Q: What surface of the target does the binder cover?

A: The target is the TATA-box-binding protein of a protostome. The binder, a three-helix miniprotein, lies across its largely hydrophobic beta-sheet face and neighboring loops. All structures and outcomes here are computed at the interface, not measured.

Q: The target sequence is MISKSEINLPHLQLTNISEIQDNHMTSPAVPRQSEKSMSIYGTATSVPAILYTPTFVADHVIPLLQNVVSTANLGCKLDLKKICSQARNAEYDPKTFAAVIMRIKEPRTTALMFSSGKMVCTGAKSEEDSRLATRKFARIVQKLGFASKILNFKIQNMVGSCNVKFSIRLEALVLAHGRFSRYEPELFPGLIYRMVKPRVVLLIFATGKVILTGARTKQEIHDAFENIYPILKGFKR

The binder starts as MEEISIPQIQMWGLVHYMAKEFLKTEKDKKKLENLVKILASGVKDKKLSKRVEKLGKGLLKILYKEKQEEKQ

Structure prediction before any mutation:
């Protein structure tokens, strides 16, 4: 019998948008000036040289890694009913989903465990924490009597976020970049931008918040943001 | 034997984050369900697309119910 025990949700406890603003990250000020640009009418205006590194975007805005999702194989079949009955932080409802859901507090993460031995880990904020959490979940299963080990650990998704700190004309952006953009504000308030290189999906909000997903490396998150940032500045409200 | 696909795993990770940060009301839940449908429709395999959508919406329902219970 699967007990409908109270699910402790500190790992999944939701925060509002203002708690994301704790990432109101301040970096050292970088001088920024605009003097000239080339125009089609022959008038040239140049943008002054700014301090530049591959990890910086103007105003020291960089994406923050918010979620790392990984997979591994435990190398043995799992009796999901047994795991659910014997583990304290586990739930299992096979009519709803064919996996045990298990949680640990440090790193604060959630695992999906399948009878085949496949496991998915979400909630970590770094690859190292995702790997550590995977080891801890494998240890829990091992203590329950399964010959678990860790095979084929792999990062499958990284979610990053940042705030460009200006408002964005999403309606203009979707018109200019329609091949990559979908914006249906009656359905979802953000513009969905499917970047090809790197292959990352961005959720862009009129407030200047940007969520990046579908990456498998931190570099892809940073590259996607560096690519989108000048486009967003072109549609500053 | 794989019981979950890569697109489902990616959807789970996104929904987990979005719900954590944005899911407060029934209106938020509906907006996130619309996002799930839109993103799942980008999956070329129609059977897989339906499974991705079902996973995302199911997770939103669970997380929303848990959040409402915490408000007591």
């Amino acid at each position: 019998m699967i007990s409908k025990s109270e699910i402790n949700l500190p790992h999944l406890q939701l925060t509002n948008i203002s708690e994301i603003q704790d990432n109101h990250m301040t970096s050292p000020a970088v001088p920024r000036q605009s003097e000239k640009s080339m125009s089609i009418y022959g008038t040239a205006t140049s943008v002054p040289a700014i301090l530049y590194t591959p990890t910086f975007v103007a105003d020291h805005v960089i994406p923050l890694l918010q979620n790392v999702v990984s997979t591994a194989n435990l190398g043995c079949k799992l009796d999901l009913k047994k795991i659910c009955s014997q583990a304290r932080n586990a739930e299992y409802d096979p009519k709803t989903f064919a996996a045990v859901i298990m949680r640990i507090k440090e790193p604060r993460t959630t695992a999906l465990m399948f009878s085949s031995g496949k496991m998915v880990c979400t909630g970590a904020k770094s690859e190292e924490d995702s790997r550590l959490a995977t080891r801890k979940f494998a240890r829990i299963v091992q203590k329950l009597g399964f010959a678990s080990k860790i095979l084929n650990f792999k990062i499958q998704n990284m979610v990053g976020s940042c705030n460009v700190k200006f408002s964005i004309r999403l309606e203009a952006l979707v018109l200019a970049h329609g091949r990559f953009s979908r914006y249906e504000p009656e359905l979802f308030p953000g513009l969905i931008y499917r970047m090809v290189k790197p292959r990352v999906v961005l959720l862009i909000f009129a407030t200047g918040k940007v969520i990046l997903t579908g990456a498998r490396t931190k570099q892809e998150i940073h590259d996607a943001f560096e690519n989108i940032y000048p486009i967003l500045k072109g549609f500053k409200r | 034997m794989e019981e979950i696909s890569i697109p489902q795993i990616q959807m789970w990770g996104l929904v987990h984050y979005m719900a954590k940060e944005f899911l407060k009301t029934e209106k938020d839940k509906k907006k996130l369900e619309n996002l799930v449908k839109i993103l799942a429709s980008g999956v070329k395999d129609k059977k897989l697309s339906k499974r991705v959508e079902k996973l995302g919406k199911g997770l939103l329902k669970i997380l929303y119910k848990e959040k409402q219970e915490e408000k007591q």

Binder Gly13 makes a backbone hydrogen bond to target Asn67, Leu14 rests on target Thr213, and Lys67 has no stable contact. How does Gly13→Ala/Leu14→Phe/Lys67→Leu change predicted affinity?

A: It falls, and no reliable pose emerges. Larger side chains may crowd helix 1 against the sheet, but no single replacement can be blamed.

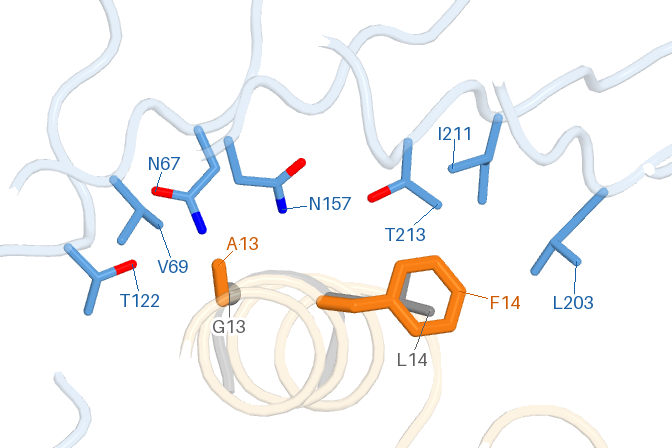
Gly13→Ala and Leu14→Phe near target Asn67 and Thr213, with old side chains gray, new ones orange and target residues blue. The close-ups each come from a single predicted structure, whose polar contacts are dashed; some don't hold up in repeat predictions, and the text doesn't count them.

Q: Lys31, in helix 2, grazes target Leu187, Phe188 and Pro189. Does Lys31→Ala outperform the starting design?

A: Yes, it is predicted to, and becomes the reference. Alanine only brushes that loop, and the binder shifts. A long, charged side chain may suit this greasy patch poorly.

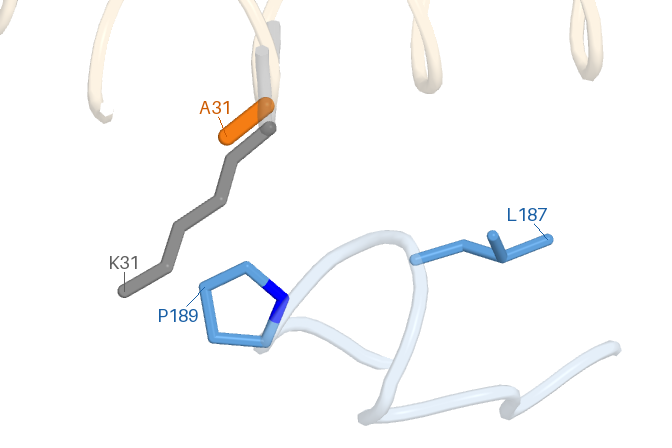
Lys31→Ala beside target Leu187 and Pro189.

Q: Trp12 lies on target Thr110, Leu112, Val120, Cys121 and Thr122. Ile6 skims target Gln156, and Leu63 has no lasting contact. Does Ile6→Leu/Trp12→Phe/Leu63→Phe improve binding?

A: Yes, predicted binding rises greatly, and all three enter the reference. Leu6 meets target Gln156, Phe12 covers target Leu112, Val120 and Thr122, and Phe63 grazes target Arg103. The smaller ring at 12 may seat better, though its share is unknown.

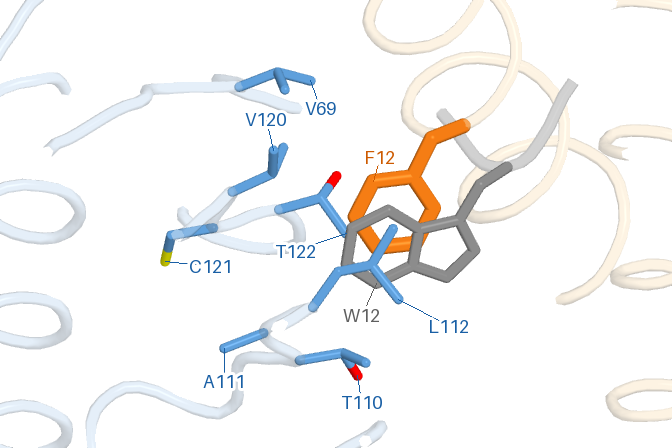
Trp12→Phe among target Leu112, Val120 and Thr122.

Q: Gly42 lightly touches target Arg194, and Leu59 target Ile101. What does Gly42→Ser/Leu59→Phe do to affinity?

A: Predicted affinity drops sharply. Ser42 adds little, while Phe59 reaches target Phe97, Ile101 and Leu112. The binder moves, so the ring may act as a wedge, or glycine's flexibility may be missed.

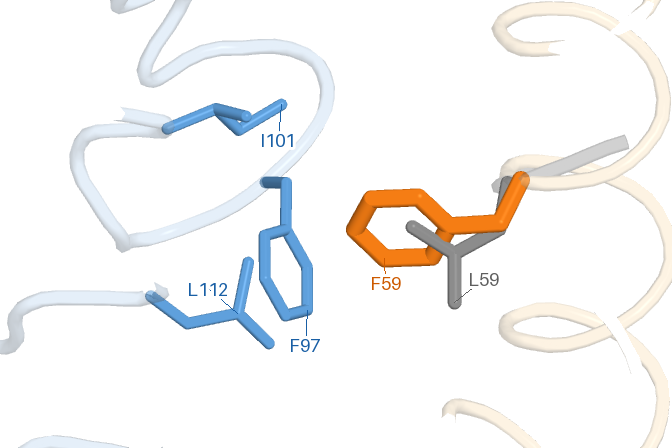
Leu59→Phe with target Phe97, Ile101 and Leu112.

Q: Glu3 leans on target Phe114 and hydrogen-bonds to target Ser116, while Val43 has no regular partner. Does Glu3→Ala/Val43→Ile beat the reference?

A: No, it is predicted to do far worse. Neither new residue holds a contact, and the pose changes. Losing Glu3's contacts may loosen the N-terminal loop.

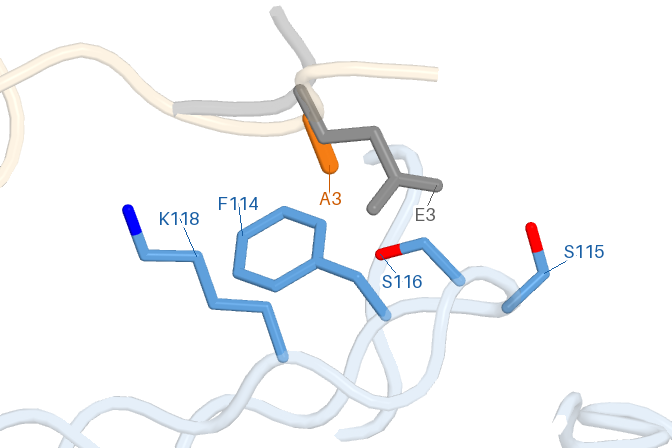
Glu3→Ala near target Phe114 and Ser116.

Q: Leu6 sits on target Gln156, His16 hydrogen-bonds to target Thr110, and Ala31 skims the target's Phe188 loop. Does Leu6→Asn/His16→Phe/Ala31→Ile help?

A: No, modelled binding is much weaker. Asn6 hydrogen-bonds to target Gln156, Phe16 meets target Thr122 and Gly123, and Ile31 presses on target Phe188. Losing histidine's hydrogen bond is one possible cost.

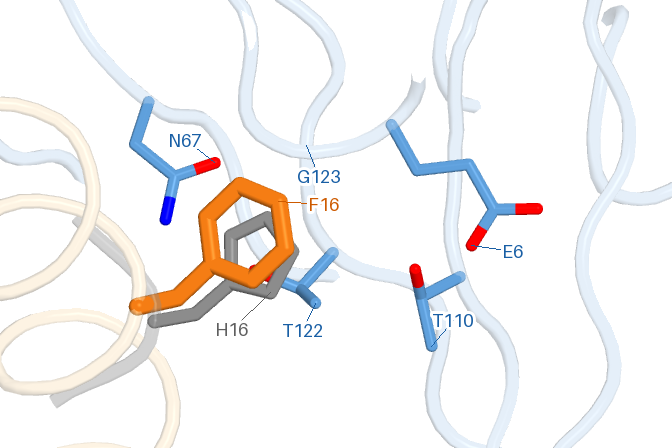
His16→Phe near target Thr110, Thr122 and Gly123.

Q: Gln10 rests against target Asn157, and Phe22 against target Ile211. How does affinity respond to Gln10→Leu/Phe22→Arg?

A: The prediction falls steeply. Leu10 keeps the same partner, but Arg22 leaves target Ile211 for Phe205. Uncovering that hydrophobic spot may hurt, as may putting leucine beside a polar amide.

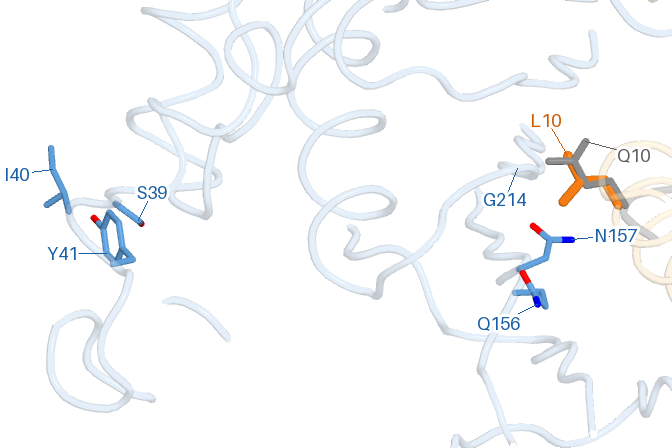
Gln10→Leu beside target Gln156 and Asn157.

Q: With Leu6 on target Gln156 and Gln10 on target Asn157, does Leu6→Thr/Gln10→Val outperform the reference?

A: No, it underperforms in the prediction. Val10 retains its partner, while Thr6 merely grazes target Arg216 in an altered pose. Both are shorter and beta-branched, which may cost reach and helix stability.

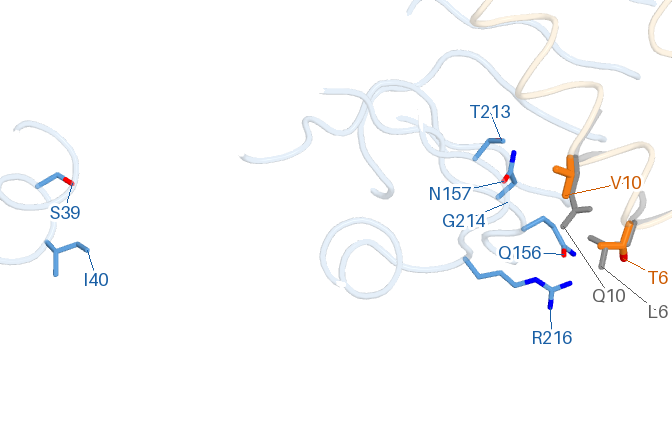
Leu6→Thr and Gln10→Val near target Gln156, Asn157 and Arg216.

Q: In helix 3, Leu55 contacts target Phe97. Glu66 forms a salt bridge with target Arg103 but sits near target Glu91. Does Leu55→Glu/Glu66→Ile strengthen binding?

A: Yes, predicted binding goes up, and this becomes the reference. Glu55 stays on target Phe97, and Ile66 lies against target Glu91, plausibly relieving repulsion. As the binder resettles, Phe12 trades target Val120 for Phe97 and Phe114, and His16 gains a hydrogen bond to target Thr122.

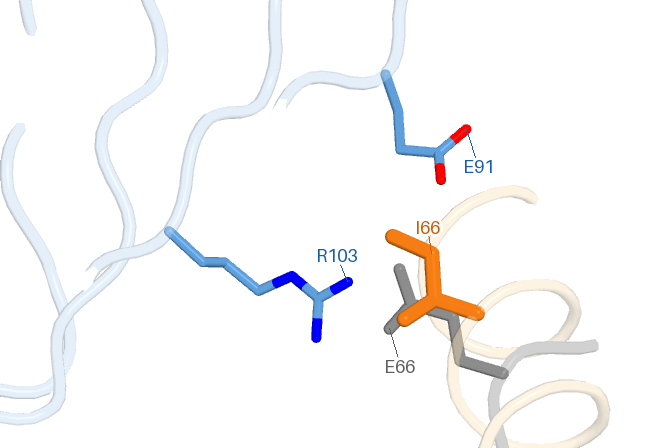
Glu66→Ile beside target Glu91 and Arg103.

Q: Ile4 contacts target Phe114 and Lys118, and His16 hydrogen-bonds to target Thr110 and Thr122. What follows from Ile4→Met/His16→Ile?

A: Computed affinity declines. Met4 swaps target Lys118 for Val120. Ile16 touches both threonines but cannot hydrogen-bond to them, a likely cost that phenylalanine shares.

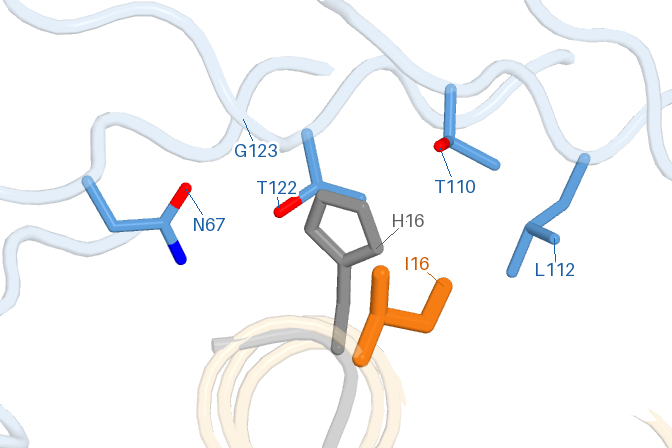
His16→Ile near target Thr110, Leu112 and Thr122.

Q: Leu32 just brushes target Phe188. Does Leu32→Ile do better than the reference?

A: No, they are predicted to perform alike, so the reference stays. Ile32 has no consistent contact, suggesting that the light touch matters little.

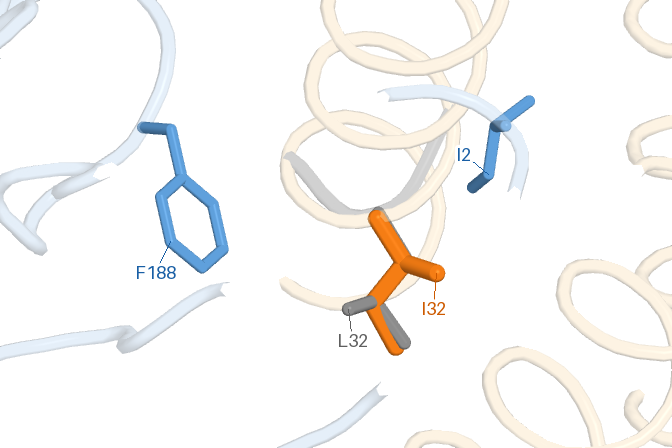
Leu32→Ile near target Phe188.

Q: Phe22 covers target Ile211, and Glu70 forms a salt bridge with target Arg103. Does Phe22→Val/Glu70→Gln improve binding?

A: No, predicted binding is far worse, with no dependable pose. Reduced hydrophobic cover and the lost charge pair could each contribute.

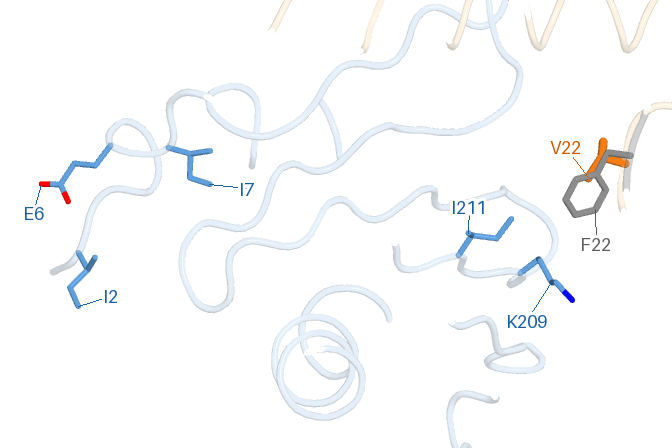
Phe22→Val near target Lys209 and Ile211.

Q: Glu2's backbone hydrogen-bonds to target Lys118, and Phe12 nestles among target Phe97, Leu112 and Phe114. How does Glu2→Lys/Phe12→Leu affect affinity?

A: Predicted affinity falls. Lys2's backbone bonds to target Ser116 instead, and Leu12 contacts target Leu112, Val120 and Thr122, leaving both aromatic rings. His16 also loses target Thr110. Leucine may fill this site less well.

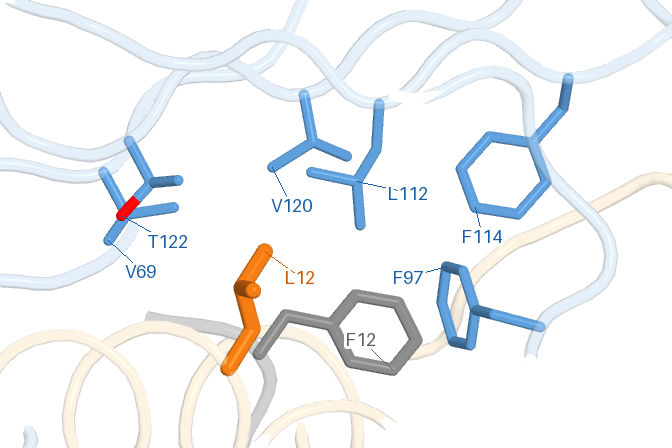
Phe12→Leu among target Phe97, Leu112, Phe114 and Val120.

Q: Glu3 grazes target Lys118, Leu39 skims target Ile192, Arg194 and Val201, and Ile62 sits on target Thr96, Phe97 and Ile101. Does Glu3→Asp/Leu39→Gln/Ile62→Arg outperform the reference?

A: No, it falls far behind in the prediction. Asp3 changes little, Gln39 hydrogen-bonds to target Arg194, and Arg62 pairs with target Glu91 but leaves Phe97. The polar gains probably fail to repay the lost hydrophobic contact.

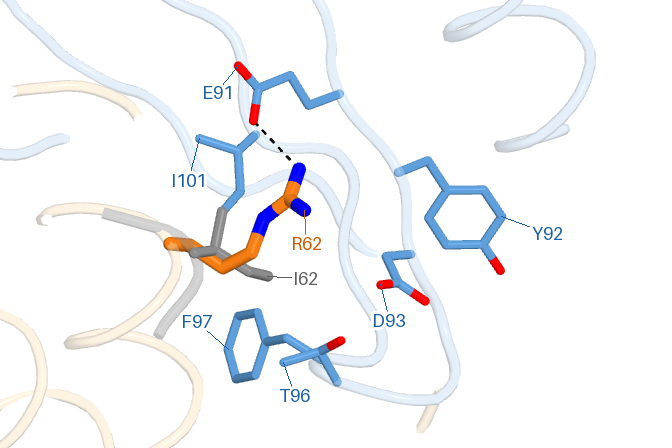
Ile62→Arg near target Glu91, Thr96, Phe97 and Ile101.

Q: Glu3 and Leu6 lightly touch target Lys118 and Gln156 respectively, and Glu55 rests on target Phe97. Does Glu3→Asp/Leu6→Val/Glu55→Trp help binding?

A: No, modelled binding drops heavily. Asp3 hydrogen-bonds to target Ser116, Val6 grazes target Arg216, and Trp55 spans target Phe97 and Leu112. Phe12 loses target Phe97 and Phe114, so the bulky indole may displace it.

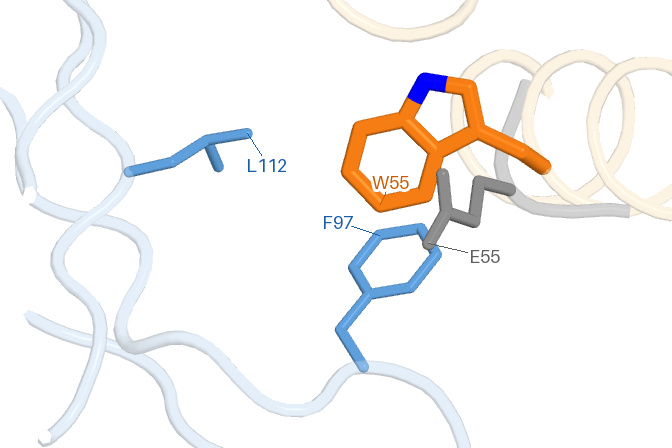
Glu55→Trp beside target Phe97 and Leu112.

Q: Which design is best overall?

A: The one carrying Ile6→Leu/Trp12→Phe/Lys31→Ala/Leu55→Glu/Leu63→Phe/Glu66→Ile, with a confidently modelled interface and far better predicted binding than the start. Its sequence is MEEISLPQIQMFGLVHYMAKEFLKTEKDKKALENLVKILASGVKDKKLSKRVEKEGKGLLKIFYKIKQEEKQ

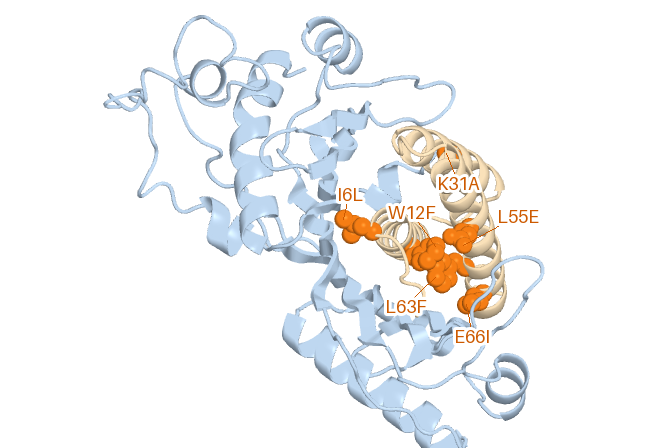
The final complex, with the target pale blue, the binder pale orange and side chains that differ from the start as orange spheres.

Q: What does this target want from a binder?

A: The predictions favor well-fitted hydrophobic side chains: Phe12 on target Phe97, Leu112 and Phe114, Leu59 and Ile62 around target Ile101, Tyr17, Met18 and Phe22 on target Ile211, and Leu35 and Ile38 on target Ile192. They also favor small Ala31, uncharged Ile66 beside target Glu91, His16 bonding to the target's threonines, and Glu70 paired with target Arg103.

They argue against large rings at binder positions 55 and 59, short side chains at 6, and trading hydrophobic cover for polar contacts. Most of these preferences are inferred from combined replacements, and only Ala31's predicted benefit is isolated.